# Mutating a minibinder against a Brassica Myb/SANT-like protein

Target, a Myb/SANT-like domain-containing protein from Brassica (possibly a single domain of it): MGESHQETQDPSQEQKKGSYIQWSPEKNKTLINLLLDAVASGLRGSNCTFSKFTVERRILLTLNRMHRCNKTYQHYSNRTKIMKTKYLNAAELLRFSSGFGWDPTTKRFTASKDVWAEYLKAHPKFKKFRDETFDEFDDLKLIFANPFD

Starting binder, 70 residues: MSEFEEVLSSLDPEDRDDFLELLELVEDNFTEENIDKYVSPSELKELISYFQSDDIDSFKAKSKEVYKKQ

This is the structural model for those sequences.
């Protein structure tokens, strides 16, 4: 009795968390990297946007091929809107709230305990900025920061 | 299915996830757990309309208005 036949589910087949439709962490990271590559290639316009040709032919073609998904221009638009909003929330924290800083090495926002406590009473959702790293903040700044500022 | 859920289901699942994520980002006090307690079905329709037309300023303003009514 030395063998067993195992017919367990194949994780790669069914995608256990798998929504091939949803923006997984891996798809978001790919999108950010493709946007950074487009910035480095001089393809970002003066208003921090990319042409529809760049989005469809460079970014979405690659992302859809890598992840076997079918993201459309509208899906891209919605996702970049969310990424830009995350960036703008963090930039607002730094610009208009005294005592906040950004540490690019630890990927964390910095402030005294009292500054955090007072801010989070009015902005409880921003608890993540105190408690977690924001690994992509500098990347999103490169993509979305207004060059006039 | 509640009227709230019926209105939300007018978005396909991917757009629904993005809509809810954006709503949580623009109004700090909303969460997936509490949004149906603060947002009426008619307010939800209005927010979805702003989301679909890419009117972020109106989306943010309406979100704050809805929360402040509480």

The site centers on a helical stretch of the target from Q74 to N89, flanked by I21, Q22, W23, K71, P124 and K125. The binder approaches with helix 2 and the region linking helices 4 and 5. All structures and outcomes here are computed, and none has been tested experimentally.

Mutations always belong to the binder. Each variant is built on, and compared with, the running best, initially the starting binder.

## L25F + F51T

What follows from enlarging a helix 2 side chain and shrinking one in helix 4?

Prediction: The calculation strongly disfavors the pair. L25 originally rests against target I82, T85 and K86, and F51 against target N78. The variant cannot be placed reliably, so crowding at 25 and lost packing at 51 are only possibilities.

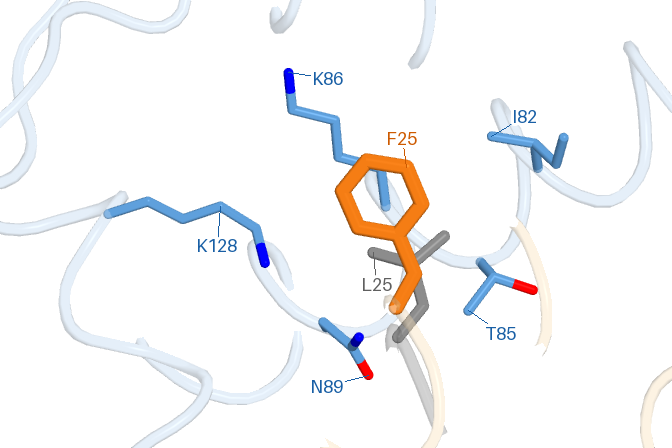
L25F near target I82, T85 and K86, with the old side chain gray, the new one orange and target residues blue. These views use one predicted model apiece and draw its polar contacts as dashes; a bond that most other predictions lack is treated as absent in the text.

## V26Q + I56V

How do a polar residue in helix 2 and a smaller one in helix 5 fare?

Prediction: They are favored, and this variant becomes the running best. Q26 grazes target T85, as valine did, and now K125 too, while V56 keeps isoleucine's contact with target K81. Glutamine may suit this polar edge, but such small shifts explain little.

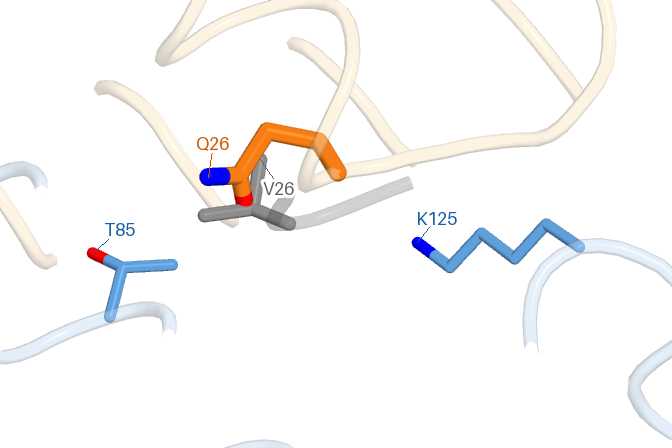
V26Q with target T85 and K125.

## P13M + E14S + L22M + D54I

What happens when two acids go and two methionines arrive?

Prediction: The calculation is essentially indifferent, so the running best stays. E14 contacts target I21, W23, K71 and H75; S14 trades its K71 salt bridge for a hydrogen bond and bonds to the I21 backbone. M13 adds packing against target I21, and M22 preserves leucine's contacts with target I82 and T85. I54 reaches target K81 through a backbone hydrogen bond, replacing a salt bridge. Gains may offset losses.

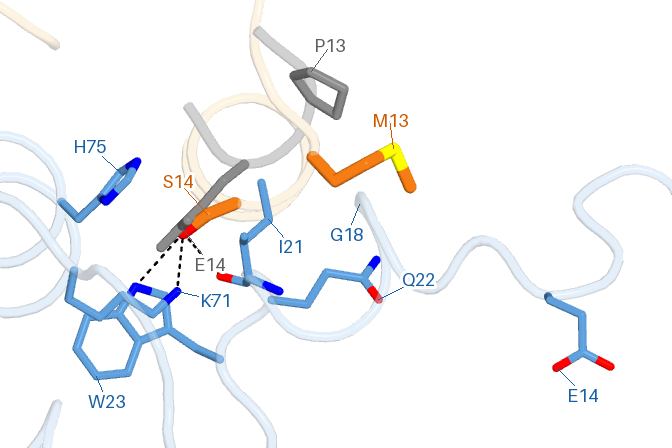
E14S and P13M near target I21, W23, K71 and H75.

## E21G + D54P

How does the binder respond to glycine in helix 2 and proline in a loop?

Prediction: This variant is heavily disfavored. G21 gives up salt bridges to target R79 and K86 and most contact with I82. P54 loses the bonds to target S77 and K81. Glycine may also loosen the helix, and proline constrain the loop.

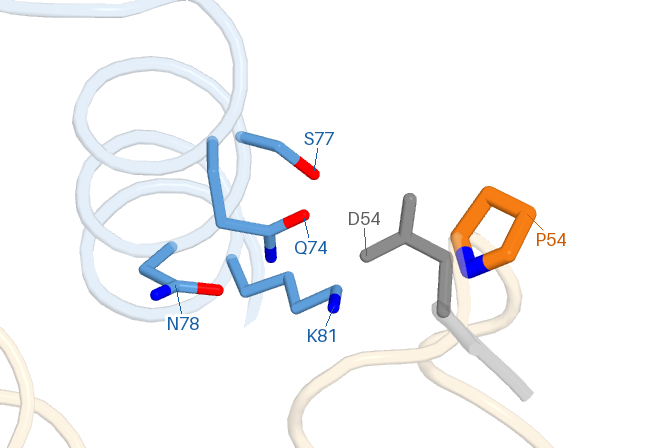
D54P with target S77, N78 and K81.

## D17S + E27I + D28A + D54L

What is the effect of neutralizing these four acids?

Prediction: The calculation disfavors it. A28 loses aspartate's packing against target P124 and its hydrogen bond to the K125 backbone. L54 leans on target Y73 instead of bonding to S77 and K81. Positions 17 and 27 had little contact to lose, so the cost plausibly lies at 28 or 54.

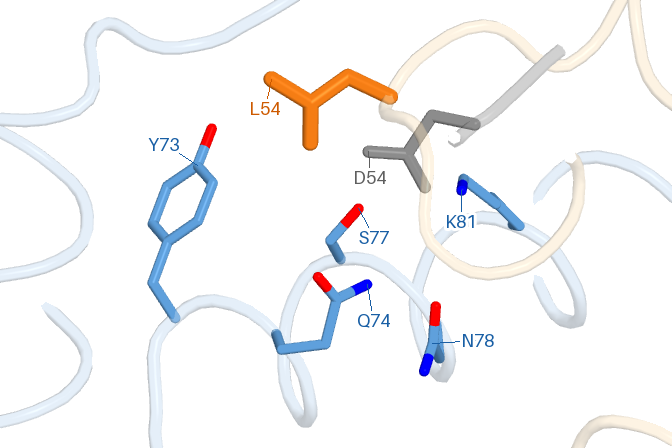
D54L with target Y73, S77 and K81.

## E14Q + E27Y

How do an amide and an aromatic ring compare with two glutamates?

Prediction: They are disfavored. Q14 still hydrogen-bonds to target K71 but loses the salt bridge and the contacts with I21 and W23. Y27 only brushes target K125, as glutamate did, apparently offering nothing in exchange.

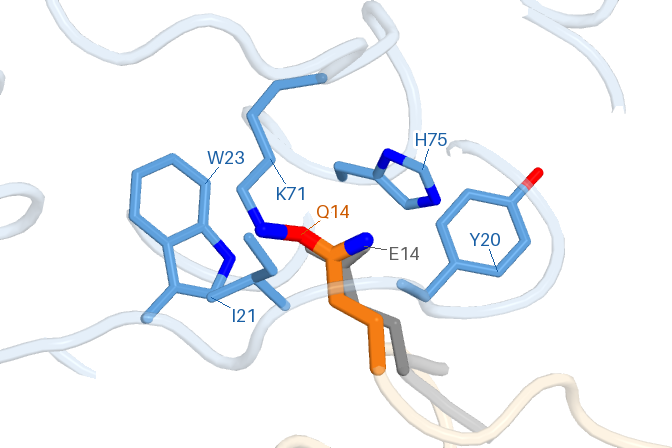
E14Q among target I21, W23, K71 and H75.

## E14W + D18F + E21Y + L25Y

What comes of lining helix 2 with aromatic rings?

Prediction: The calculation disfavors this by a wide margin and yields no dependable complex. The replaced acids paired with target K71, R79 and K86, with D18 also lying against target N78 and I82. Bulky, neutral rings probably match this charged surface poorly.

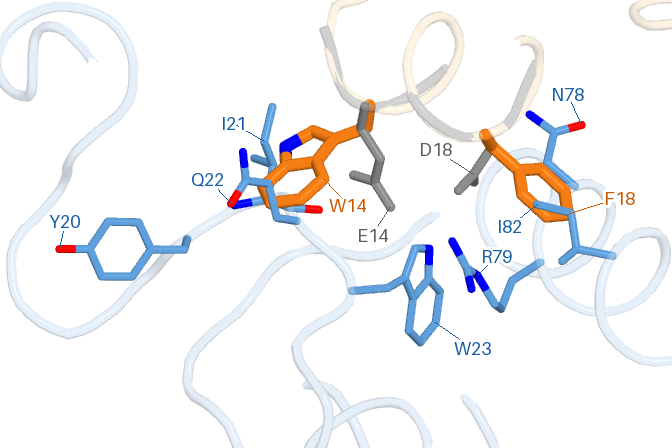
E14W and D18F laid onto the earlier design's pose, near target W23, N78, R79 and I82.

## E14D + D18S + L22S + F51Y

What if three helix 2 residues shrink while F51 gains a hydroxyl?

Prediction: The set is strongly disfavored. D14 keeps the salt bridge to target K71, and Y51 still lies against target N78 and K81. However, S18 loses the bridge to target R79, and both serines merely skim target I82. The middle of the interface probably becomes underfilled.

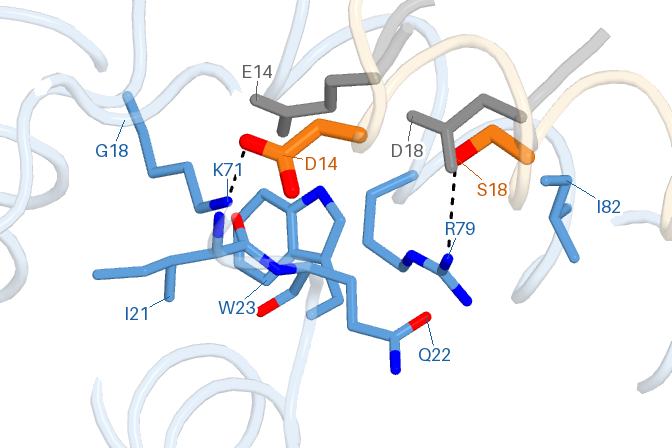
E14D and D18S with target W23, K71, R79 and I82.

## E14Q + D15E + D18N + D54L

How do three conservative swaps in helix 2 fare alongside a loop leucine?

Prediction: They are sharply disfavored, and the binder's placement becomes uncertain. The acids that paired with target K71, R79 and K81 all vanish, while D15, which hydrogen-bonded to target N78, is lengthened. Amides mimic an acid's shape without its charge, so the combined loss of attraction may matter.

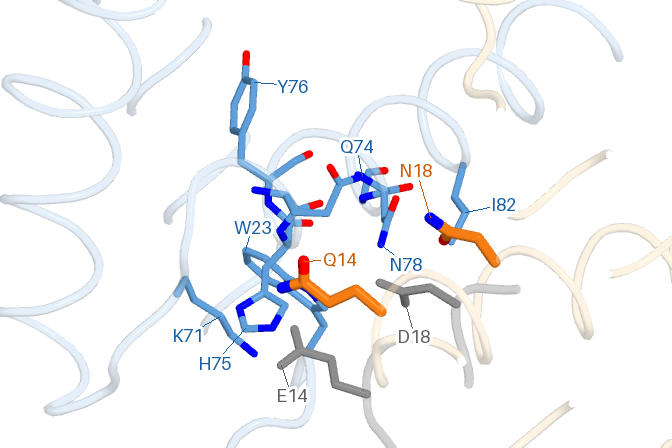
E14Q and D18N laid onto the earlier design's pose, near target K71, H75, N78 and R79.

## L22I + L25D

What follows from exchanging two helix 2 leucines for an isomer and an acid?

Prediction: The calculation weighs heavily against them. I22 keeps its contacts with target I82 and T85. D25 gains a salt bridge to target K128 but loses T85 and the backbone hydrogen bond to N89, and the binder shifts. A new charge pair seems a poor substitute for leucine's nonpolar fit.

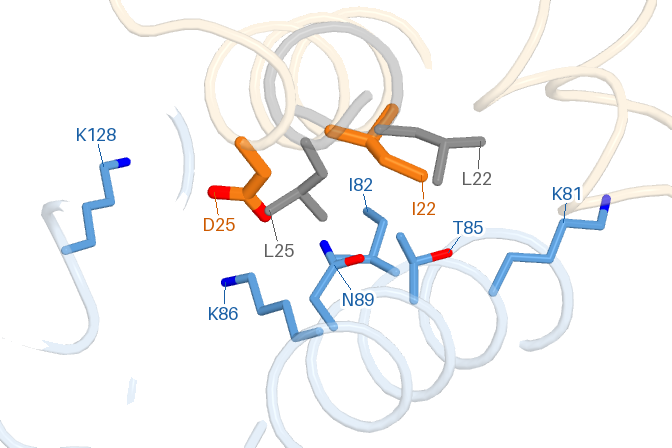
L25D and L22I near target I82, T85, K86 and K128.

## D17S + Q26M + E27I + K69R

What do three changes in and just after helix 2 do alongside one in helix 5?

Prediction: They are neither favored nor disfavored, and none is kept. S17 gains a hydrogen bond to target Q22, M26 grazes target T85 and K125 as before, and I27 and R69 make no lasting contact. These peripheral positions appear tolerant.

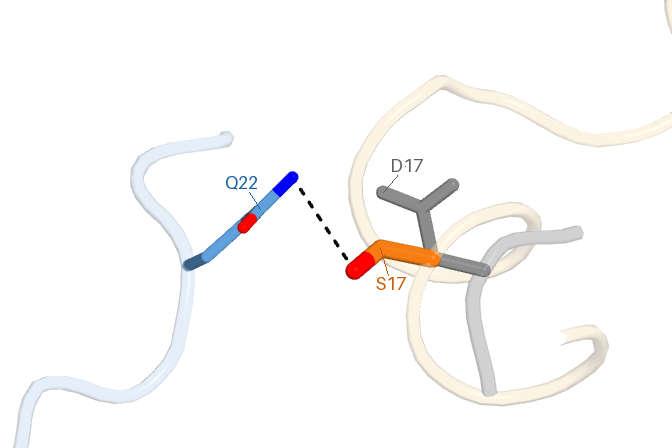
D17S beside target Q22.

## E21M + F51N

What happens when helix 2 loses an acid and helix 4 gains an amide?

Prediction: The result is about level, leaving the running best in place. M21 forfeits the salt bridges to target R79 and K86 but, unlike glycine, still covers I82. N51 replaces ring packing with hydrogen bonds to target N78 and K81, which may compensate.

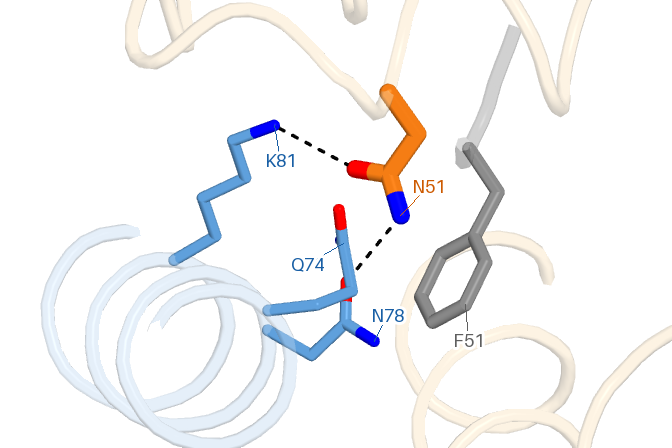
F51N with target Q74, N78 and K81.

## P13L + E14G

How does a leucine–glycine pair fare at the start of helix 2?

Prediction: It is disfavored by the calculation. L13 gains contact with target I21, but G14 loses target W23, K71 and H75. Serine could still hydrogen-bond to target K71, which may help explain why that variant held level.

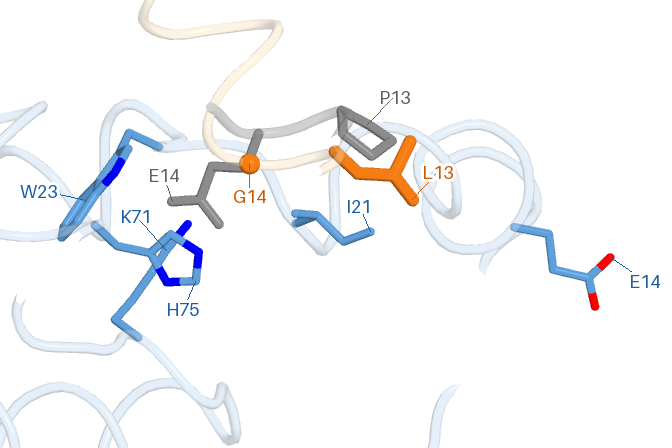
E14G and P13L near target I21, W23, K71 and H75.

## E21R + E27Q + D28H + F51W

What results from adding positive charge and a larger ring?

Prediction: The variant is strongly disfavored, with no trustworthy binding geometry. R21 could repel target R79 and K86, formerly glutamate's partners. H28 may disturb the contact with target P124 and K125, and W51 may crowd target N78 and K81.

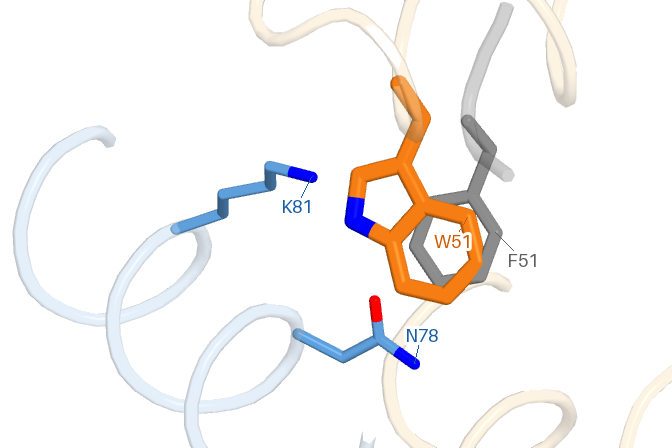
F51W laid out beside target N78 and K81.

## D12K + D15F + D54N + V56Q

What changes when three aspartates and a valine are replaced?

Prediction: The calculation shows no real preference, so nothing carries forward. F15 trades a hydrogen bond to target N78 for packing against Q74 and H75. N54 hydrogen-bonds to target K81, Q56 still rests against it, and K12 makes no steady contact. Alternative contacts seem to suffice here.

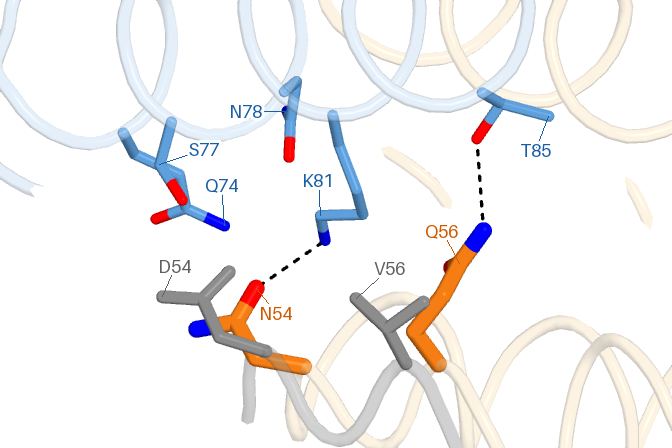
D54N and V56Q near target S77 and K81.

## E14D + L22F + L25S + D54G

How does one larger side chain combine with three smaller ones?

Prediction: The combination is heavily disfavored. D14 retains the bridge to target K71, and F22 still meets target I82 and T85. S25 lets go of target T85, K86 and N89, G54 scarcely reaches target K81, and the binder moves. Lost support at 25 and 54 is a plausible cause.

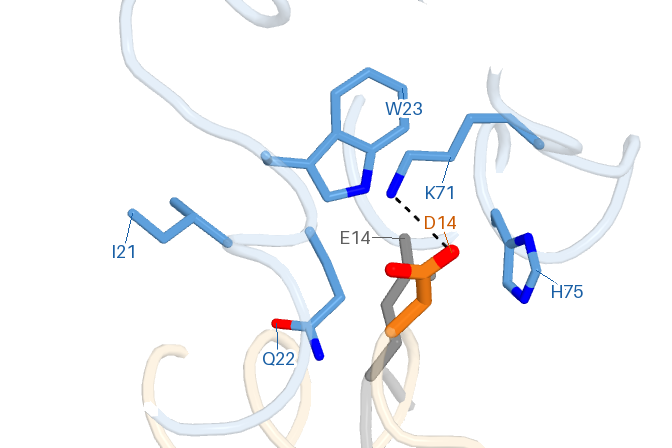
E14D with target Q22, K71 and H75.

## E14M + Q26D + E27N + F51V

What if positions 14 and 51 take aliphatic side chains while an acid moves from 27 to 26?

Prediction: The calculation strongly disfavors this and cannot settle on a pose. Methionine cannot reproduce glutamate's polar bonds to target W23 and K71. Valine offers target N78 neither phenylalanine's surface nor asparagine's hydrogen bonding. Either could contribute.

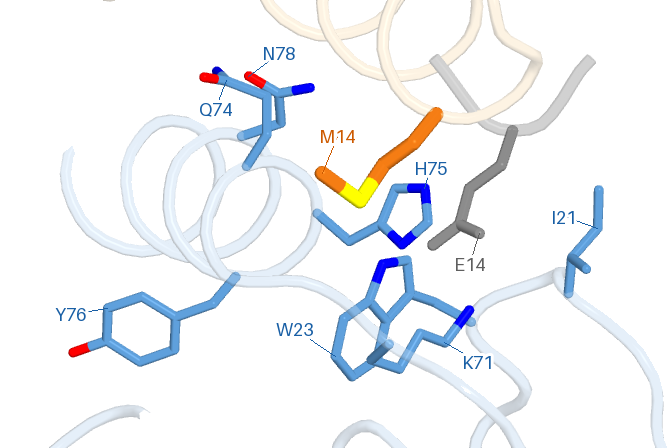
E14M laid onto the earlier design's pose, near target W23, K71 and H75.

## E5Q + L11M + V39M + K69R

What do mild substitutions in helix 1, two loops and helix 5 bring?

Prediction: They are favored by the calculation, and all four enter the running best. None of these positions steadily touches the target before or after, so contacts do not explain the gain. An effect on the binder's own fold is conceivable.

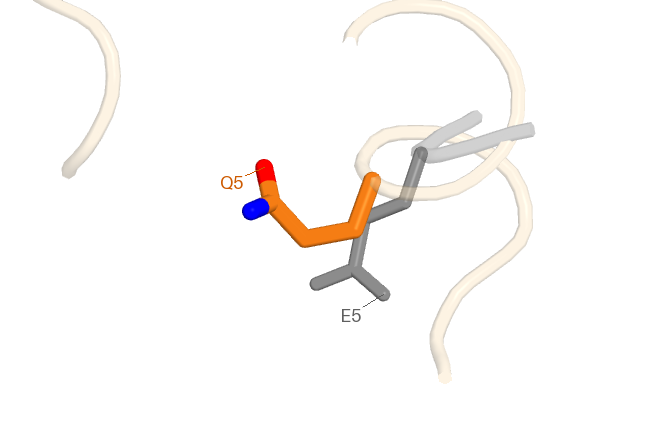
E5Q, with no target residue close enough to be drawn.

## D17S + K64E

How does serine in helix 2 fare with a charge reversal in helix 5?

Prediction: The pair is disfavored and is not kept. S17 again hydrogen-bonds to target Q22, and E64, like lysine, makes no lasting contact. Binder D28 loses its packing against target P124, but the cause remains unclear.

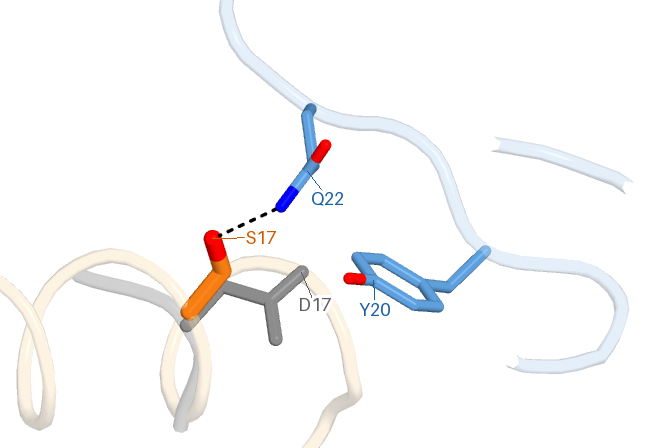
D17S near target Y20 and Q22.

## The overall best

Final sequence: MSEFQEVLSSMDPEDRDDFLELLELQEDNFTEENIDKYMSPSELKELISYFQSDDVDSFKAKSKEVYKRQ

It carries E5Q + L11M + V26Q + V39M + I56V + K69R. The calculation strongly favors it over the start and models its interface with confidence. The central contacts persist, and Q26 makes a backbone hydrogen bond to target K125.

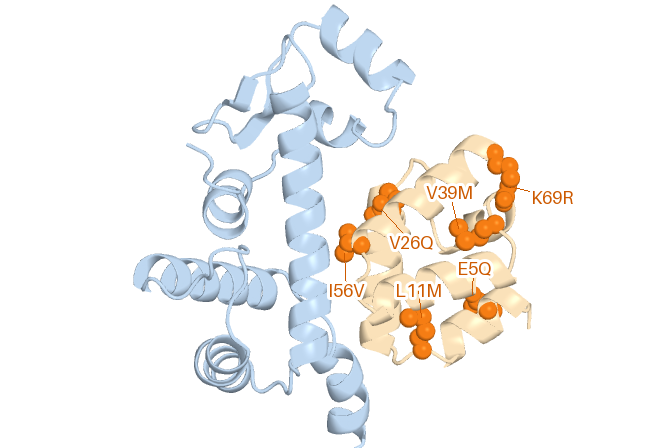
The final complex, target pale blue and binder pale orange, with side chains that differ from the start as orange spheres.

## What this target wants

The predictions favor a helix that offers acids to the target's basic residues and nonpolar side chains to the patch around target I82 and T85. Because mutations always come in groups, individual roles remain inferences.

On the binder, E14 pairs with target K71 and hydrogen-bonds to W23, D18 pairs with target R79, and L22 and L25 supply the nonpolar packing. Every variant changing D18 or L25 is strongly disfavored. Serine at 14 and methionine at 22 appear only as tolerated alternatives within one variant.

Position 21 suits a long side chain covering target I82, either glutamate or possibly methionine. Around target N78 and K81, the predictions favor D15, F51, D54 and V56, though replacements that keep some contact, such as N51 or N54, can hold level. D28 supports the edge at target P124 and K125.

The predictions argue against crowding helix 2 with aromatic rings, cutting its contact residues down to glycine, facing target R79 and K86 with positive charge, and neutralizing the acids at 14, 18 and 54 together.